User: The target is S-adenosylmethionine decarboxylase from Schwartzia succinivorans: MDKIVARHLAVDMYGCKPETLEDGVTLRTSLPALLEHAGFHILSAKIQALDETHTAILIILHEGHFSLHMYSNISYVAADLFLCVEGAAPEKLLQNVRSLFHPEKFRTTYLRRGDFTSTTDLKPKVKTRVAPLRRIHNTGAKVIRLLAHRHR

The starting minibinder is: NNNYVFVYESEREMEFYMEFDRKMARLDRLVERLEQALDAGDDALSAKLFRQIMKLMEELIELYMEYVQ

Co-folded model of the target and the binder:
Amino acid sequence: MDKIVARHLAVDMYGCKPETLEDGVTLRTSLPALLEHAGFHILSAKIQALDETHTAILIILHEGHFSLHMYSNISYVAADLFLCVEGAAPEKLLQNVRSLFHPEKFRTTYLRRGDFTSTTDLKPKVKTRVAPLRRIHNTGAKVIRLLAHRHR
Amino acid sequence: NNNYVFVYESEREMEFYMEFDRKMARLDRLVERLEQALDAGDDALSAKLFRQIMKLMEELIELYMEYVQ
């Protein structure tokens, strides 16, 4: 166990259907059911009204944790998914959550955690993703070089 | 440095990059294992790993082509 690799997804949902934000069944029943259907294992959950238009749920999972804040007066939902188990796949859960709230805009920020190689505090940088075809090509070129280097 | 922040603007985009990155990580490990098998002179293992690499690269290209269509 030389390294902990965790993934953190922050999810923003704008323009959610108002009826989904006013129904207490959503947090008590629908959301836990979607987590279990997506293959996550709930250990505990707590729902807390913070005011008349703002409610939170915090859910501890075997695979990490899930938290969500509903702001019903502005049709906004913020969610966090922290995955500390290798191989856990968030895609089905995020599809199900989107289907639960019907947002007009769904935005996810992905952060990798557990980097033990940094020796100083670094400010996060926004990085442009390397084009998918370029990544495939670079790997193919490496394979060709490995085969060509071996003489026999 | 592995502290990347990725912002997805759609569910379709997120699903693609999550799957693509998972397959790319698998591919990188297979290539490392191919290098080790070549260094050890293990021709049978090298041939097996090469076939697995080619299959996975084909899957990655198909995944990308479906995404951009």

Where do they meet?

Advisor: The binder's strand pairs with the target's strand at T108 and Y110. Its first helix runs past target E91, L94 and R98, then joins its second helix against the target's helical stretch from P132 to L147. Numbers above 69 always belong to the target, and I flag lower ones that do. All structures and outcomes here are computed predictions about the interface, not measurements.

User: What does F6N/F20Y/L38I do in the first round?

Advisor: It scores about level with the start, which remains the parent sequence. On the strand, N6 loses phenylalanine's packing and backbone hydrogen bond with Y110. In the first helix, Y20 keeps P132 but leaves R135 and I136, while I38 preserves leucine's contacts. The binder shifts, and new contacts, including a salt bridge from E9 to target R7, may offset the losses.

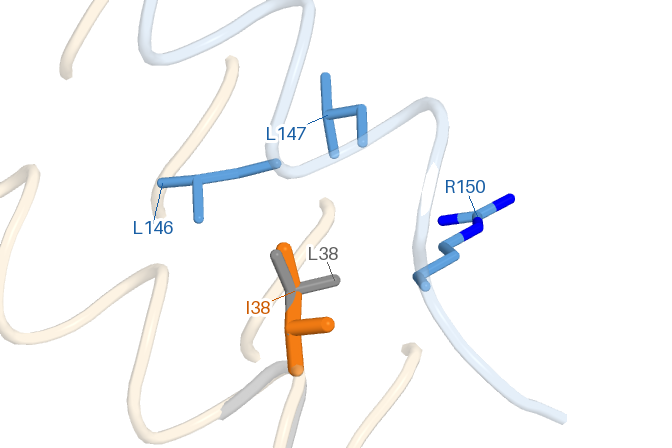
L38I beside target L146, L147 and R150, with the old side chain gray, the new one orange and target residues blue. These views use one predicted model apiece and draw its polar contacts as dashes; the text counts only contacts that most of the models share.

User: And Y8T/R22F/M24D?

Advisor: This is predicted to diminish binding, so the parent stays. Y8 lay against T108 and Y110, R22 formed a salt bridge with E91, and M24 rested on R135. The variant cannot be placed reliably, so lost aromatic packing and charge pairing are only plausible causes.

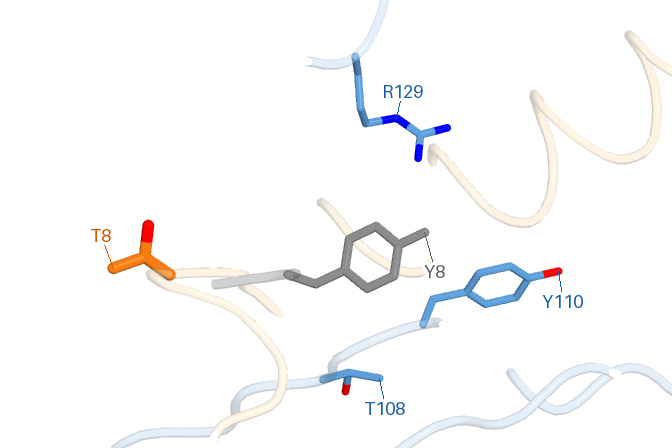
Y8T overlaid on the parent's pose, near target T108, Y110 and R129.

User: What about M24R/L38V/D43S?

Advisor: It scores below the parent and is dropped, with no dependable pose. Arginine at 24 would bring positive charge beside R135, valine would reach less far toward L146 and L147, and serine cannot keep the second helix's salt bridge from D43 to R150. Any of these could contribute.

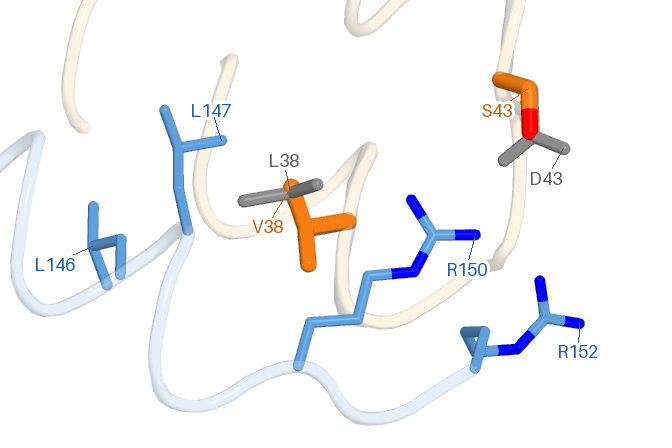
L38V and D43S overlaid on the parent's pose, near target L146, L147, R150 and R152.

User: How does V7T/E11L fare?

Advisor: The modelled interaction gets stronger, making this the parent sequence. The substituted residues' contacts don't explain why: T7 gives up valine's packing on R107 and only grazes E91, while L11, in the first helix, loses the salt bridge to R98. The benefit may lie in a shifted pose, where Y8 meets target L9 and L94, and E9 pairs with R129.

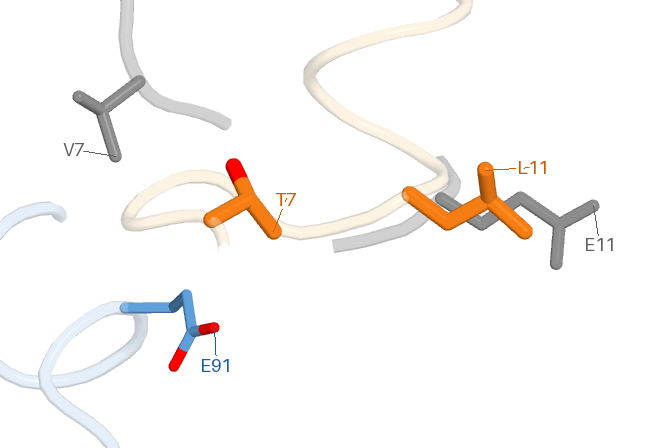
V7T and E11L with target E91, the old binder overlaid on the new pose.

User: What happens with F6A/M14F?

Advisor: The pair is computed to be favorable and carries forward. A6 sheds the ring's contacts with target R7 and Y110 but makes a backbone hydrogen bond to Y110. In the first helix, M14 had no stable partner in the parent, whereas F14 nestles against target L9, L94 and T108. As the binder shifts, Y8 leaves that patch and T7 hydrogen-bonds to T109. The new ring plausibly suits this largely nonpolar surface, though neither substitution is tested alone.

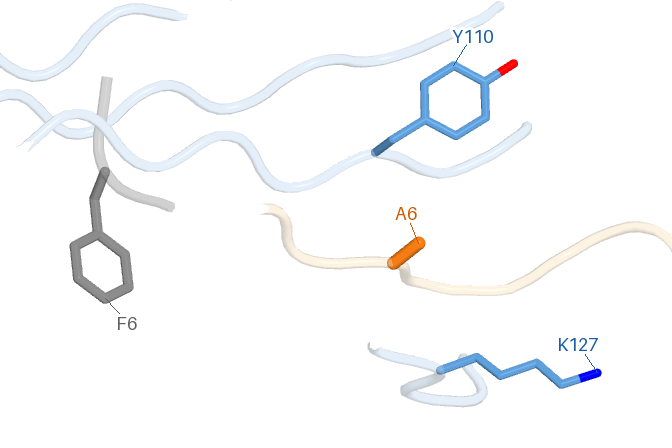
F6A beside target Y110 and K127, the old binder overlaid on the new pose.

User: And V5Y/F20V/M24D?

Advisor: It scores far below the parent and is discarded. V5 touched L111 and P124 while pairing its backbone with K125 and K127, and F20 covered P132, R135 and I136. Tyrosine may crowd the strand, while valine and aspartate may strip packing from the helix, but there is no trustworthy pose to check.

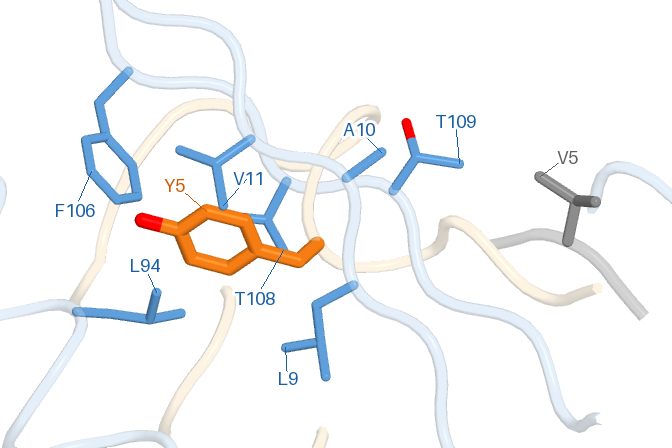
V5Y overlaid on the parent's pose, with target residues including L9, L94, F106 and T108.

User: What does N1S/M18N/L60H do?

Advisor: It is predicted to diminish binding sharply, so the parent stands. The terminal N1 only brushed K125, but M18 lay on Y110 and L60, in the second helix, on I136. Making those hydrophobic contacts polar is a likely cost, although the variant's placement is uncertain.

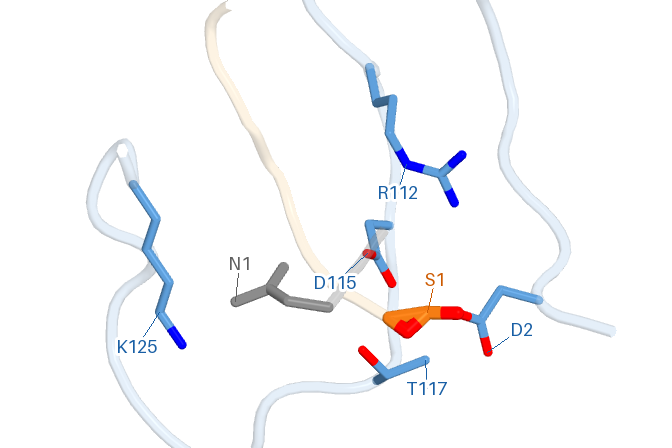
N1S with target residues including R112, D115 and K125.

User: How about N2D/E9D/M57I?

Advisor: This scores above the parent and replaces it. In the opening loop, D2 turns a glancing contact with R112 into a salt bridge, a sensible match for this basic region. D9 retains glutamate's bridge to R107, while I57 in the second helix loses G140 and scarcely reaches I136. N3 gains a backbone bond to K125, and Y4 settles against Y110 and K127, so better anchoring of the N-terminus may explain the gain.

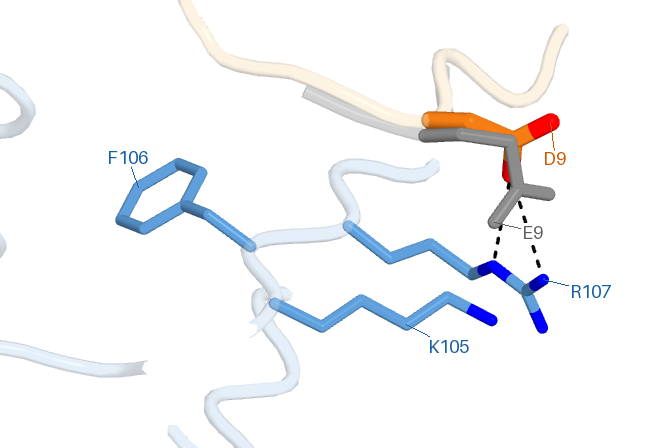
E9D beside target K105, F106 and R107.

User: What comes of T7V/G41S/F50H?

Advisor: The modelled interaction gets much weaker, and the parent is kept. V7 still contacts R107 and T109 but lacks the hydroxyl to hydrogen-bond with T109, and the backbone bond to R129 goes too. In the second helix, H50 keeps L147 but loses V143, perhaps being too polar there. In the loop, S41 loses glycine's faint contact with R150.

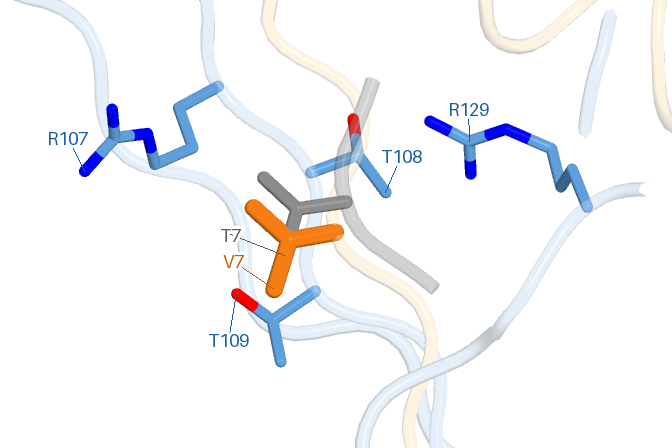
T7V beside target R107, T108, T109 and R129.

User: And E15L/M24Y?

Advisor: It is computed to be strongly unfavorable and is set aside. In the first helix, L15 loses glutamate's hydrogen bond and packing with Q95. Y24 does more than methionine, adding packing on I136 and hydrogen bonds to T139 and the R135 backbone. However, the binder shifts, N3 loses its backbone bond to K125, and Y4 loses packing on Y110 and R112. Those distant losses may outweigh the local gain.

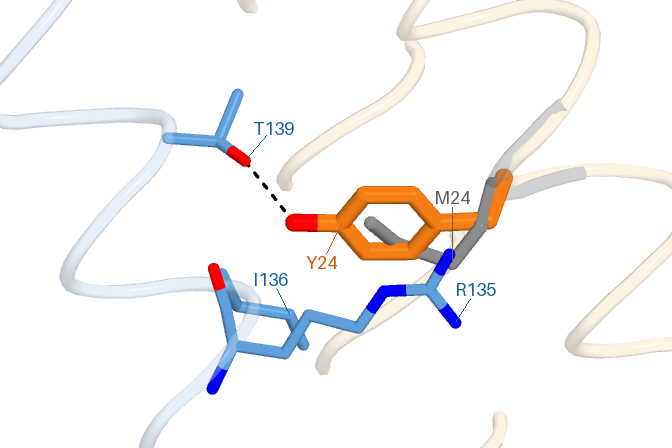
M24Y beside target R135, I136 and T139, the old binder overlaid on the new pose.

User: What about V5I/R12E/M24Y?

Advisor: This is predicted to boost binding and becomes the parent sequence. R12 had no lasting contact, whereas E12 reaches from the first helix to the oppositely charged R98. I5 keeps the backbone pairing and trades L111 for T109. Y24 again hydrogen-bonds to T139, and to the backbone of R135 and I136. Since M24Y appears in both a loss and a gain, its accompanying substitutions seem to matter.

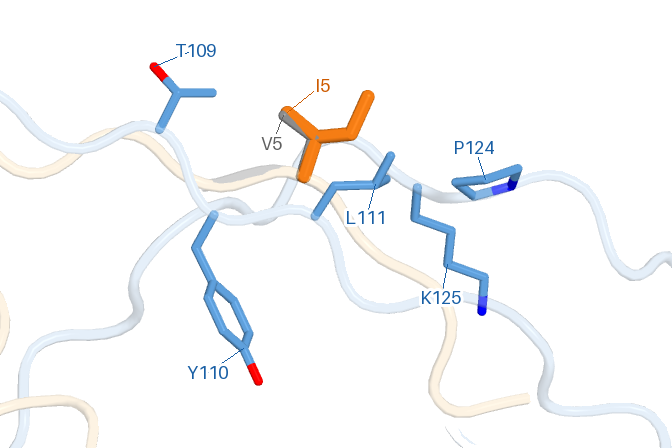
V5I among target T109, Y110, L111, P124 and K125.

User: How does A6S/E12H/M18F do?

Advisor: It scores far below the parent, which stays. S6 loses the backbone bond to Y110, H12 the salt bridge to R98, and F18 methionine's packing on Y110. The pose moves and the N-terminal loop loses contacts too, suggesting that the whole region is unsettled.

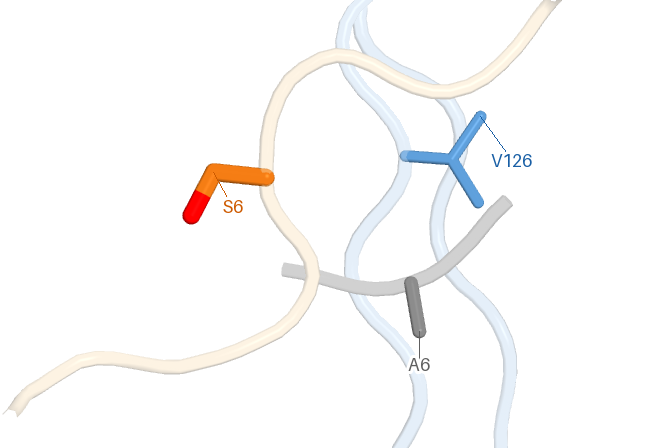
A6S near target V126, the old binder overlaid on the new pose.

User: And D2E/I5K/L34V?

Advisor: Predicted binding diminishes greatly, and nothing carries forward. D2 paired with target K3 and R112, I5 sat on T109, and L34 in the first helix only skimmed V143. Lysine may be unwelcome near K125 and K127, but without a credible pose that remains an inference.

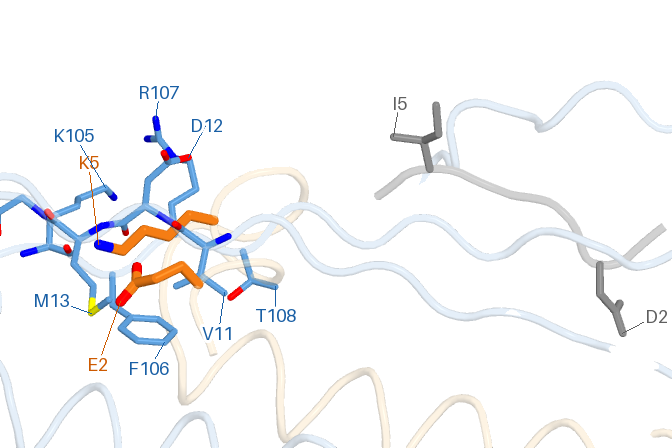
I5K and D2E overlaid on the parent's pose, with target residues including K105, F106, R107 and T108.

User: What is the effect of D2Y/E13R/F14V?

Advisor: The modelled interaction becomes far weaker, so the parent holds. No clear pose emerges. Chemically, Y2 forfeits aspartate's salt bridges, R13 puts positive charge near R129, and V14 is probably too small to replace a ring touching target L9, P90, L94, T108 and Y110.

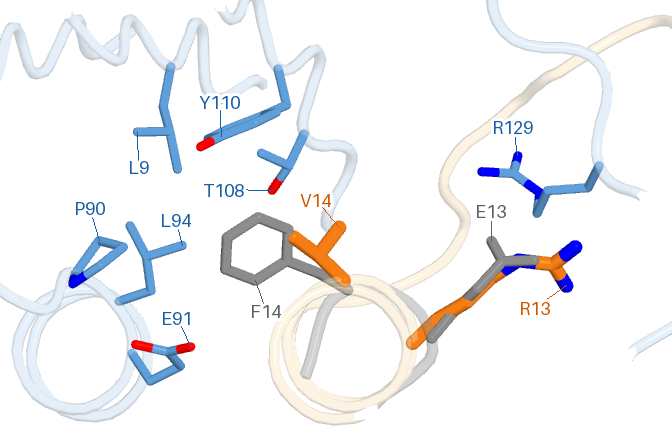
F14V and E13R overlaid on the parent's pose, with target residues including L9, L94, T108 and R129.

User: What about N1L/A6F/E35W?

Advisor: This round is computed to be very unfavorable and is not kept. L1 leaves L122. F6 retains the backbone bond to Y110 but leans on R129 instead of K127, and W35 touches L146 as glutamate did. N3 loses R113 and G114, and Y4 loses Y110, so a loosened N-terminus may be responsible.

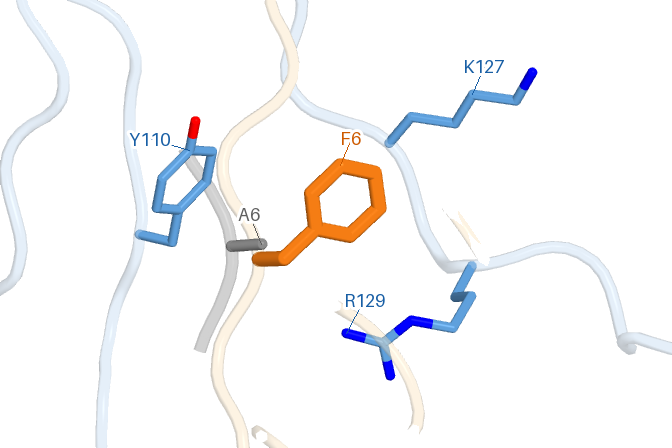
A6F beside target Y110, K127 and R129.

User: And I5V/E15L/L38W?

Advisor: It scores above the parent and is adopted. V5 keeps the backbone pairing and packs against V126 instead of T109. L15 exchanges a hydrogen bond to Q95 for packing on E91 and Q95, which it lacked in its earlier round. W38 keeps L146 and L147, leaves R150, and adds hydrogen bonding to the backbone of L146 and H149, something leucine's side chain cannot offer. The credit cannot be divided among them.

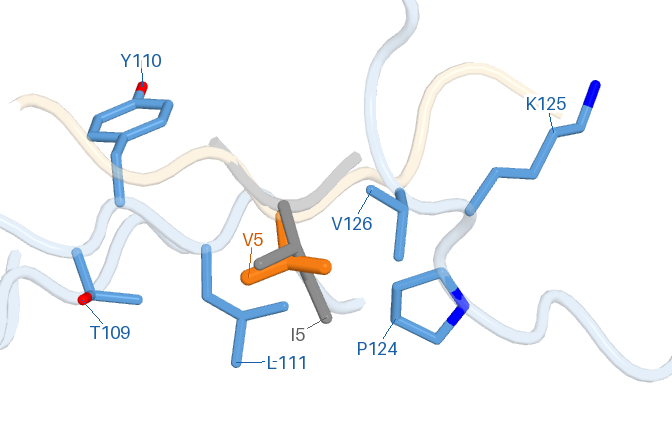
I5V among target T109, L111, P124, K125 and V126.

User: Which design is best overall?

Advisor: The one just adopted, which scores far above the start and has a confidently predicted interface. It carries N2D/F6A/V7T/E9D/E11L/R12E/M14F/E15L/M24Y/L38W/M57I and reads: NDNYVATYDSLEEFLFYMEFDRKYARLDRLVERLEQAWDAGDDALSAKLFRQIMKLIEELIELYMEYVQ

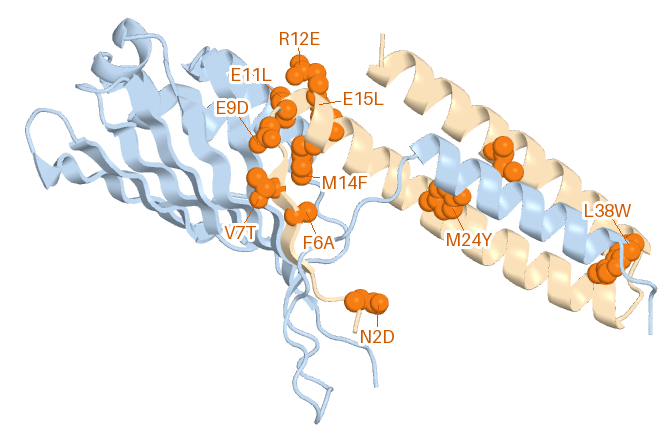
The final complex, with the target pale blue, the binder pale orange and side chains that differ from the start as orange spheres.

User: What does this target want from a binder?

Advisor: The predictions favor an N-terminal segment whose backbone pairs with target T108, Y110 and R112 on one side and K125 and K127 on the other. That goes with valine or isoleucine at binder position 5, alanine at 6 and threonine at 7. Acidic residues at 2, 12, 13 and 21 meet the target's lysines and arginines, while R22 pairs with E91.

They also favor hydrophobic L11, F14, L15 and M18 over the surface around L94 and Y110. Along the target's helical stretch, F20, F50 and L60 supply nonpolar packing, and Y24 and W38 combine rings with hydrogen bonds.

The predictions disfavor combinations that shrink the rings at 14 or 20 to valine, make 18, 50 or 60 polar, charge position 24, add positive charge at 5 or 13, or loosen N3 and Y4. Every round changes several residues together, so these preferences are inferred from combinations.